# Designing a minibinder against a SUF system NifU family protein

The target was the SUF system NifU family Fe-S cluster assembly protein from the Bacteroidota/Chlorobiota group.

Target sequence: MHMSVQDLYNKLLIDHYKSTERRYVPESCTHTGTGHNHTCGDEITLCLTIRNGVITTASYTGKGCMICLASASMLTAAIEGQSVEEAACRINHLYELLEGRAEPSDGDPDYAALTTIRNYPMRMKCAKLAWDTVKKILGSGV

Starting binder: MTDKERMRRARRRAKRFLKKYGDNEVADQLLSDIEVHLEYGFSEDEVEFSEERVDALEREYEQ

A model of the two together, with the target as the first chain:
Amino acid sequence: MHMSVQDLYNKLLIDHYKSTERRYVPESCTHTGTGHNHTCGDEITLCLTIRNGVITTASYTGKGCMICLASASMLTAAIEGQSVEEAACRINHLYELLEGRAEPSDGDPDYAALTTIRNYPMRMKCAKLAWDTVKKILGSGV
Amino acid sequence: MTDKERMRRARRRAKRFLKKYGDNEVADQLLSDIEVHLEYGFSEDEVEFSEERVDALEREYEQ
Repeated sequence: MHMSVQDLYNKLLIDHYKSTERRYVPESCTHTGTGHNHTCGDEITLCLTIRNGVITTASYTGKGCMICLASASMLTAAIEGQSVEEAACRINHLYELLEGRAEPSDGDPDYAALTTIRNYPMRMKCAKLAWDTVKKILGSGV
Repeated sequence: MTDKERMRRARRRAKRFLKKYGDNEVADQLLSDIEVHLEYGFSEDEVEFSEERVDALEREYEQ
């Protein structure tokens, strides 16, 4: 199948892929985890600092496809500054958007970018990798 | 070779794979990723990752 780049990648995803603001290894963090997508070799490491139930910093590193890296950038931007409970709610909403059970609102253009991925089932795994990883960090009792 | 020339070579290898073996979702994804890298920019890490993915495809299918 031959698809144009613009059909899969919108500007918001590309901007997040190119951003290095949250793509770094911090001096220290309180919580970390690594996820792997063995089908295509994606590997994402998330580093969170959680203090008093709030995610004060969130960063990622890794090697992956553009969707994987863009998704990690969007996720870390979305959860930094949030309580753990609010971050969990935001992650759940991301799954609902990706799986077609919700539609993005006008006030949330970053989430609108994810609906393009619905048409590419293998890319859905790429998009979820960072989300799955943070869920493990937050849900495993850390 | 420059990083851009390496990425273009990876693109050629992915296209050749698809022509030889036909439909392959992983190879289609790889080719699409390389096209975006060439259009919007990439680092040496993305070149290395792309080369590794093409290498893996070729190893799996050319035994």

Nothing here was measured at the bench: every structure and outcome is a computed prediction.

## 1. S32G and E46P

The first mutant combined S32G in binder helix 2 with E46P in helix 3. S32 had grazed target Y9 and R123, while E46 lay against target Y17 and formed a salt bridge with target R23. The pair was predicted to compromise affinity, so the starting design remained the template.

No reliable pose emerged. Glycine and proline both tend to destabilize helices, so either could have contributed.

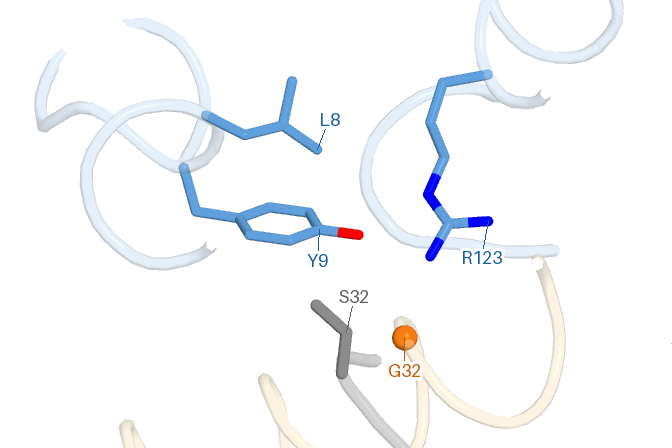
S32G beside target L8, Y9 and R123, with the old side chain gray, the new residue orange and the target's residues blue. In every panel, a dashed line is a polar contact in that particular model; the text counts only contacts that most of the models share.

## 2. D33E and Y40W

In helix 2, D33 had hydrogen-bonded to target Y9 and paired with target R123, while Y40 hydrogen-bonded to target Q6 and touched target I14. With D33E and Y40W, the binder was predicted to underperform the template.

The complex could not be modelled with confidence. Both side chains grew, which may have crowded the interface.

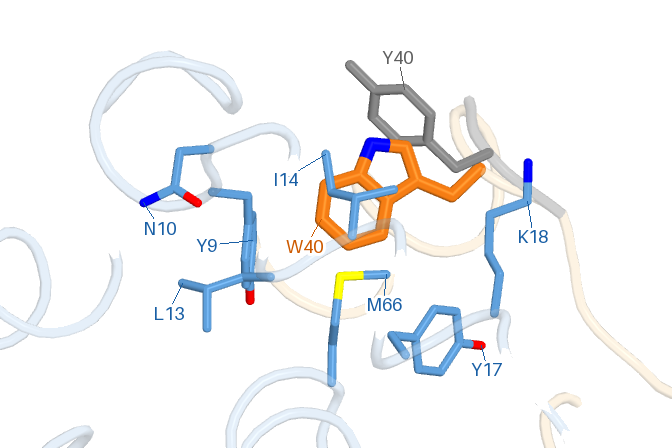
Y40W laid onto the template's pose, near target I14, Y17 and K18.

## 3. V26I and D33Q

V26I enlarged a helix 2 residue that brushed target T39 and M122, and D33Q removed the charge facing target Y9 and R123. Engagement was predicted to be preserved, and the template was kept.

I26 settled against target T39, while Q33 contacted target C65 and hydrogen-bonded to the backbone of target M66. These and other gains may have offset the lost salt bridge and binder Q29's reduced contacts.

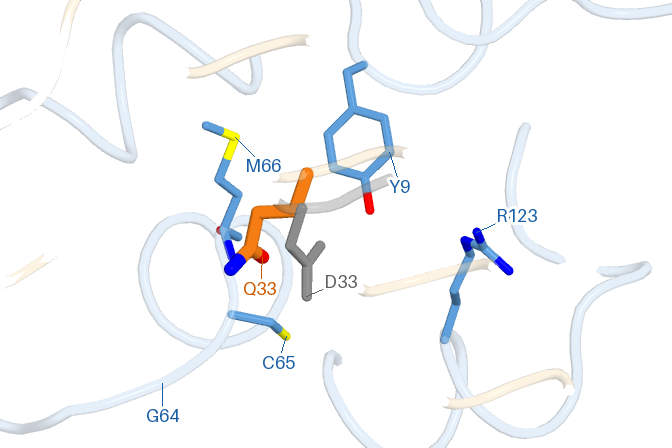
D33Q with target Y9, C65, M66 and R123.

## 4. S32D and F42R

S32D and F42R changed two marginal contacts: helix 2's S32 near target Y9 and R123, and loop residue F42 near target Y17. This mutant gained predicted affinity and became the template.

D32 rested against target V5, and R42 lay along target K18, hydrogen-bonding to its backbone. Binder H37 also reached target G64 and C65, although binder D33 lost its bond to target Y9. Firmer contact at either replaced position could explain the gain.

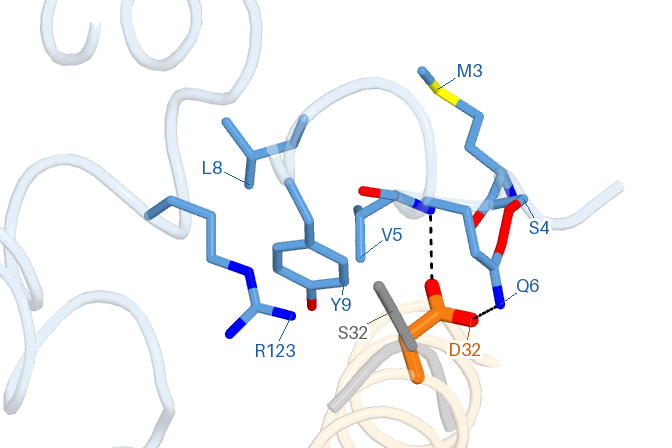
S32D with target V5, Y9 and R123.

## 5. E35S and H37D

E35S and H37D both sat in helix 2. E35 had no steady partner, whereas H37 touched target Y17 and C65 and hydrogen-bonded to target Y17 and the G64 backbone. The pair was a predicted loss for binding.

D37 held on to target Y17 alone, and binder Y40 slipped off that ring. Aspartate was perhaps too short to span histidine's contacts.

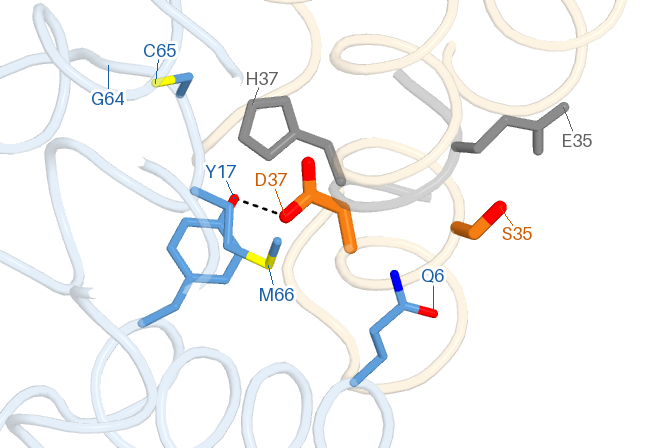
H37D and E35S with target Q6, Y17, G64 and C65.

## 6. D23P and E46L

D23P altered a loop residue with no lasting target contact, and E46L removed helix 3's salt bridge to target R23. Affinity was estimated to be lower than the template's.

L46 leaned on target Y17 while binder Y40 lost it. A hydrophobic contact may have been a poor trade for a polar one, or the proline may have strained the loop.

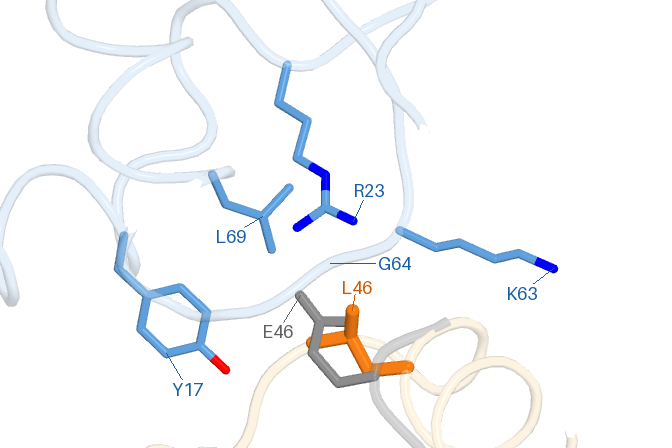
E46L with target Y17 and R23.

## 7. E25R, E46F and F49K

This mutant carried E25R in helix 2, with E46F and F49K in helix 3. E25 had touched target M122, E46 had paired with target R23, and F49 had covered target G41, K63 and G64. The replacements severely compromised predicted affinity.

No dependable pose remained. Added positive charge near target R123 and K63 was one plausible cause.

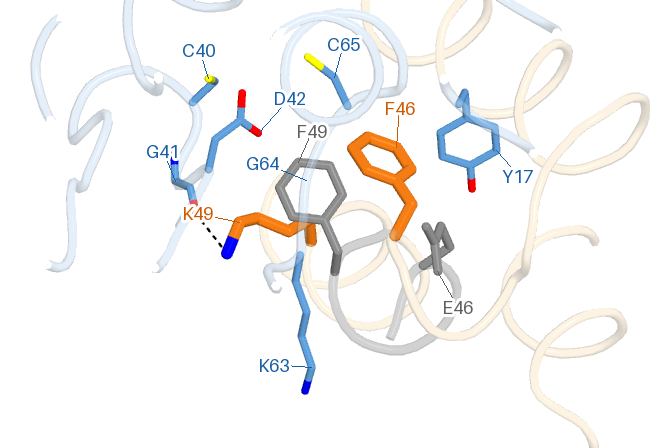
F49K and E46F with target Y17, G41, K63 and G64.

## 8. Y40Q and E52M

Y40 in helix 2 had nestled against target I14, Y17 and K18, and E52 in helix 3 had formed a salt bridge with target K63. Given Y40Q and E52M, the binder was predicted to fall far short of the template.

Its placement became uncertain, possibly because it gave up an aromatic surface and a charge pair together.

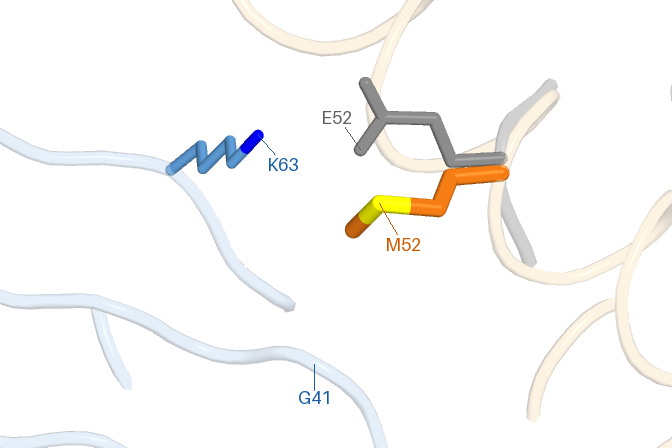
E52M laid onto the template's pose, with target G41 and K63.

## 9. D33E and R53S

D33E returned, now with R53S in helix 3. D33 had touched target C65 and paired with target R123, while R53 only skimmed target C40. Engagement was expected to be badly impaired.

There was no trustworthy pose. Both mutants containing D33E lost ground, yet similarly sized glutamine had been tolerated, so length alone seemed an insufficient explanation.

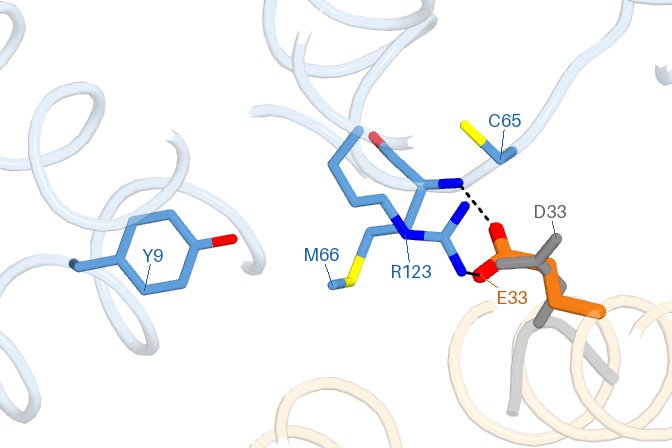
D33E with target Y9, C65, M66 and R123.

## 10. D28Y and H37L

Along helix 2, D28Y replaced a residue just reaching target H2, and H37L replaced the histidine spanning target Y17, G64 and C65. The mutant lost much of its predicted affinity.

It could not be placed reliably. Leucine's inability to form side-chain hydrogen bonds may have mattered, as may the bulky tyrosine.

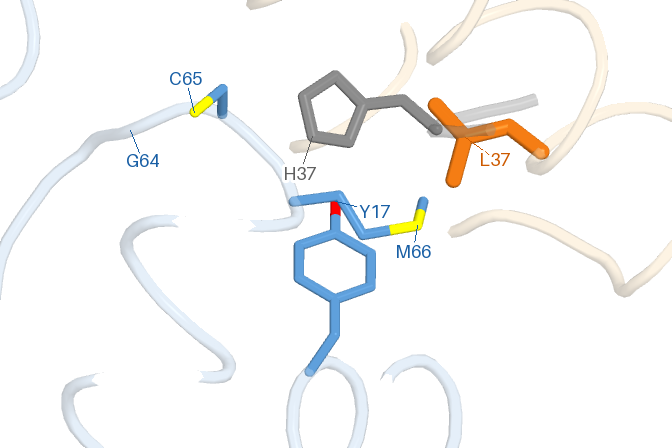
H37L with target Y17, G64, C65 and M66.

## 11. E35G and F49Y

E35G removed a helix 2 side chain with no steady partner, and F49Y added a hydroxyl to the ring over target G41, K63 and G64. The pair was computed to be binding-neutral and was not carried forward.

Y49 kept those contacts and added hydrogen bonds to target D42 and the backbone of target C65. The cost of desolvating the hydroxyl, or of placing glycine in a helix, may have cancelled any benefit.

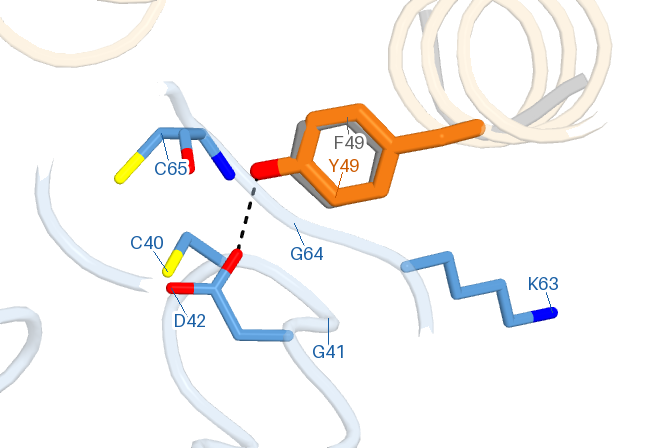
F49Y with target G41, D42, K63, G64 and C65.

## 12. E44R, E46D and F49N

E44R, E46D and F49N all fell in helix 3. E44 had no stable contact, E46 paired with target R23, and F49 covered target G41, K63 and G64. Estimated affinity was far higher than the template's, and this mutant took its place.

The pose shifted. D46 lay against target Y17 and hydrogen-bonded to it, N49 bonded to the backbone of target G64, and R44 found no partner. Binder V26 gained target T39 and C40, and binder Q29 gained target C65, although binder D33 lost its salt bridge and H37 its hydrogen bonds. The shorter side chains at 46 and 49 may have let both helices seat better, but no replacement was tested alone.

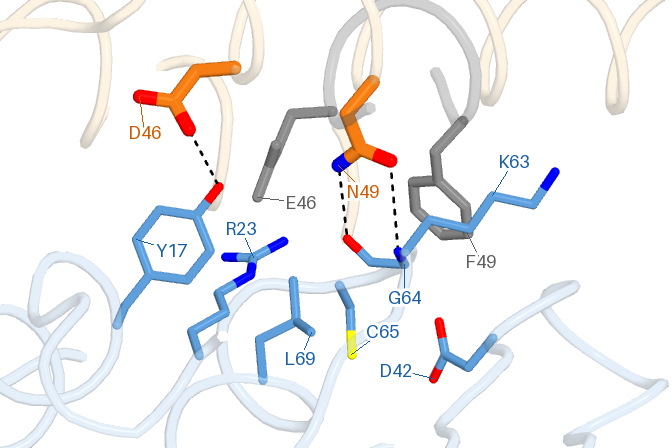
F49N and E46D with target Y17, R23, K63 and G64.

## 13. D32E and R53K

D32E and R53K both conserved charge. D32 had touched target Y9 and paired with target R123, while R53 lay against target G64 and C65. The pair was predicted to compromise affinity sharply.

No convincing pose was found, suggesting that reach or shape mattered beyond charge at one or both sites.

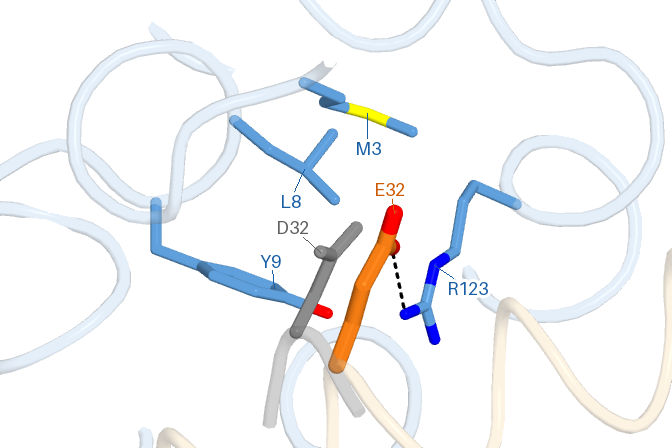
D32E with target L8, Y9 and R123.

## 14. Q29M and G41W

Binder Q29 in helix 2 had sat among target C65, M122 and R123, and the backbone of binder loop residue G41 had hydrogen-bonded to target K18. With Q29M and G41W, the binder was predicted to underperform the template by a wide margin.

The binding mode was unresolved. Tryptophan may have distorted a turn suited to glycine, though losing glutamine's amide could also have hurt.

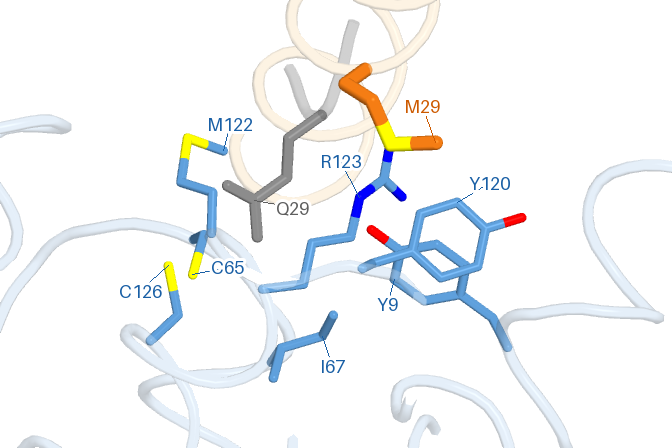
Q29M laid onto the template's pose, with target C65, M122 and R123.

## 15. D28Q and A56R

D28Q changed a helix 2 residue in faint contact with target R123, and A56R changed a helix 3 residue with no steady partner. Engagement was predicted to be enhanced, making this the new template.

Q28 met target H2. R56 lay against target C40 and G41 and hydrogen-bonded to the backbones of target H38, T39 and C40. Arginine's reach and multiple donors plausibly suited that loop's carbonyls, although its effect was not separated from that of D28Q.

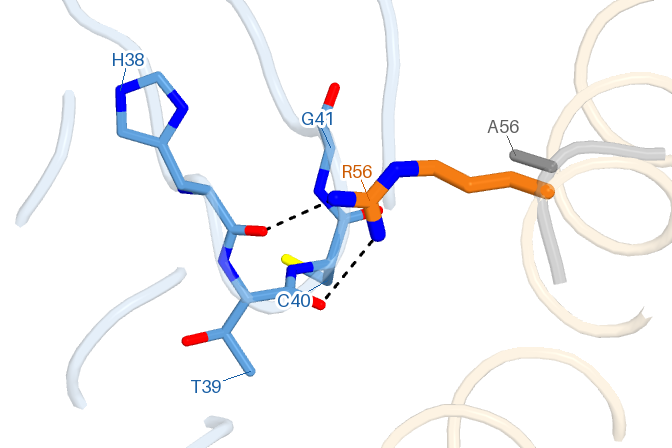
A56R with target H38, T39, C40 and G41.

## 16. Q29H, E35Q and H37F

Helix 2 received Q29H, E35Q and H37F. Q29 had contacted target C65, M122 and R123, E35 target V5, and H37 target Y17 and M66. The mutant lost a great deal of predicted affinity.

H29 exchanged target M122 for C126, Q35 kept target V5, and F37 retained only target Y17. Binder D32 lost its packing against target V5 and Y9, and binder V26 left target C40. The new rings may have nudged the helix out of place.

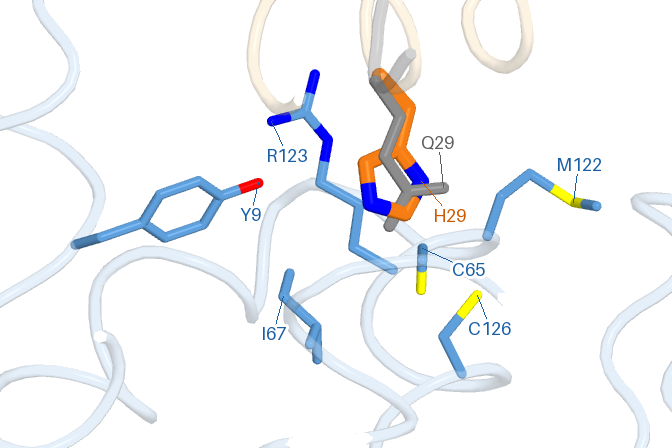
Q29H with target C65, M122, R123 and C126.

## 17. E25D and D32E

E25D shortened one helix 2 acid and D32E lengthened another. Both original residues had paired with target R123, with E25 also touching target M122 and D32 touching target V5 and Y9. Affinity was estimated to be lower than the template's.

D25 lost its salt bridge, while E32 kept its own but left target V5. Side-chain length seemed to matter around this arginine.

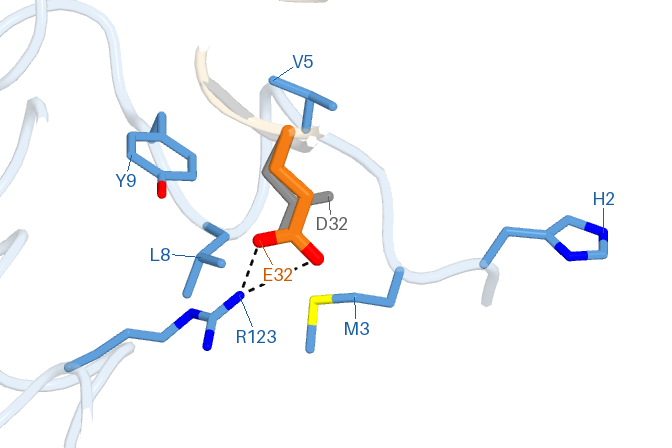
D32E with target V5, Y9 and R123.

## The final design and what the target favored

The best design was mutant 15, predicted to bind far better than the start. It carried D28Q, S32D, F42R, E44R, E46D, F49N and A56R, and its interface was modelled with confidence.

Final binder: MTDKERMRRARRRAKRFLKKYGDNEVAQQLLDDIEVHLEYGRSRDDVENSEERVDRLEREYEQ

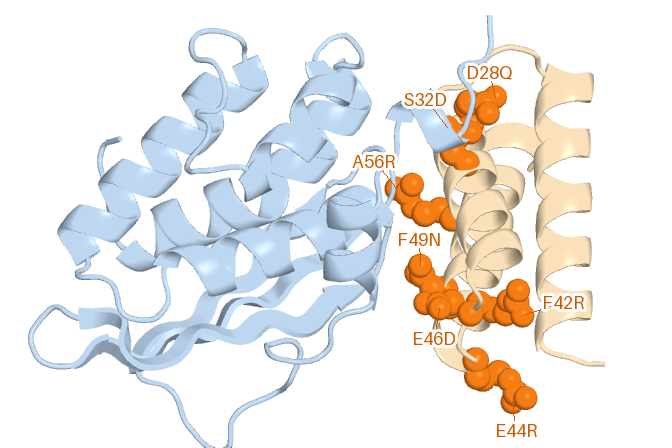
The final complex, with the target pale blue, the binder pale orange and side chains differing from the start as orange spheres.

On binder helix 2, the predictions favored glutamate at 25 and aspartate at 32 around target R123, with glutamine at 29 between them. Binder D33 hydrogen-bonded to target Y9 and the M66 backbone. Binder V26 covered target T39 and C40, while binder V36, H37 and Y40 supplied nonpolar and ring surfaces for target Y9, I14, Y17 and M66. The backbone of binder G41 held target K18.

On helix 3, they favored short polar residues at 46 and 49, facing target Y17 and G64, and arginines at 53 and 56 against the target's cysteine-bearing loops. Binder R42 and R44 made no steady contact in the final model.

The predictions argued against glutamate at binder 32 or 33, proline or hydrophobic residues at 46, lysine at 49, and the replacements tried for binder E25, Q29, H37, Y40, G41 and R53. Each warning came from combined replacements, so blame for any single one remained an inference.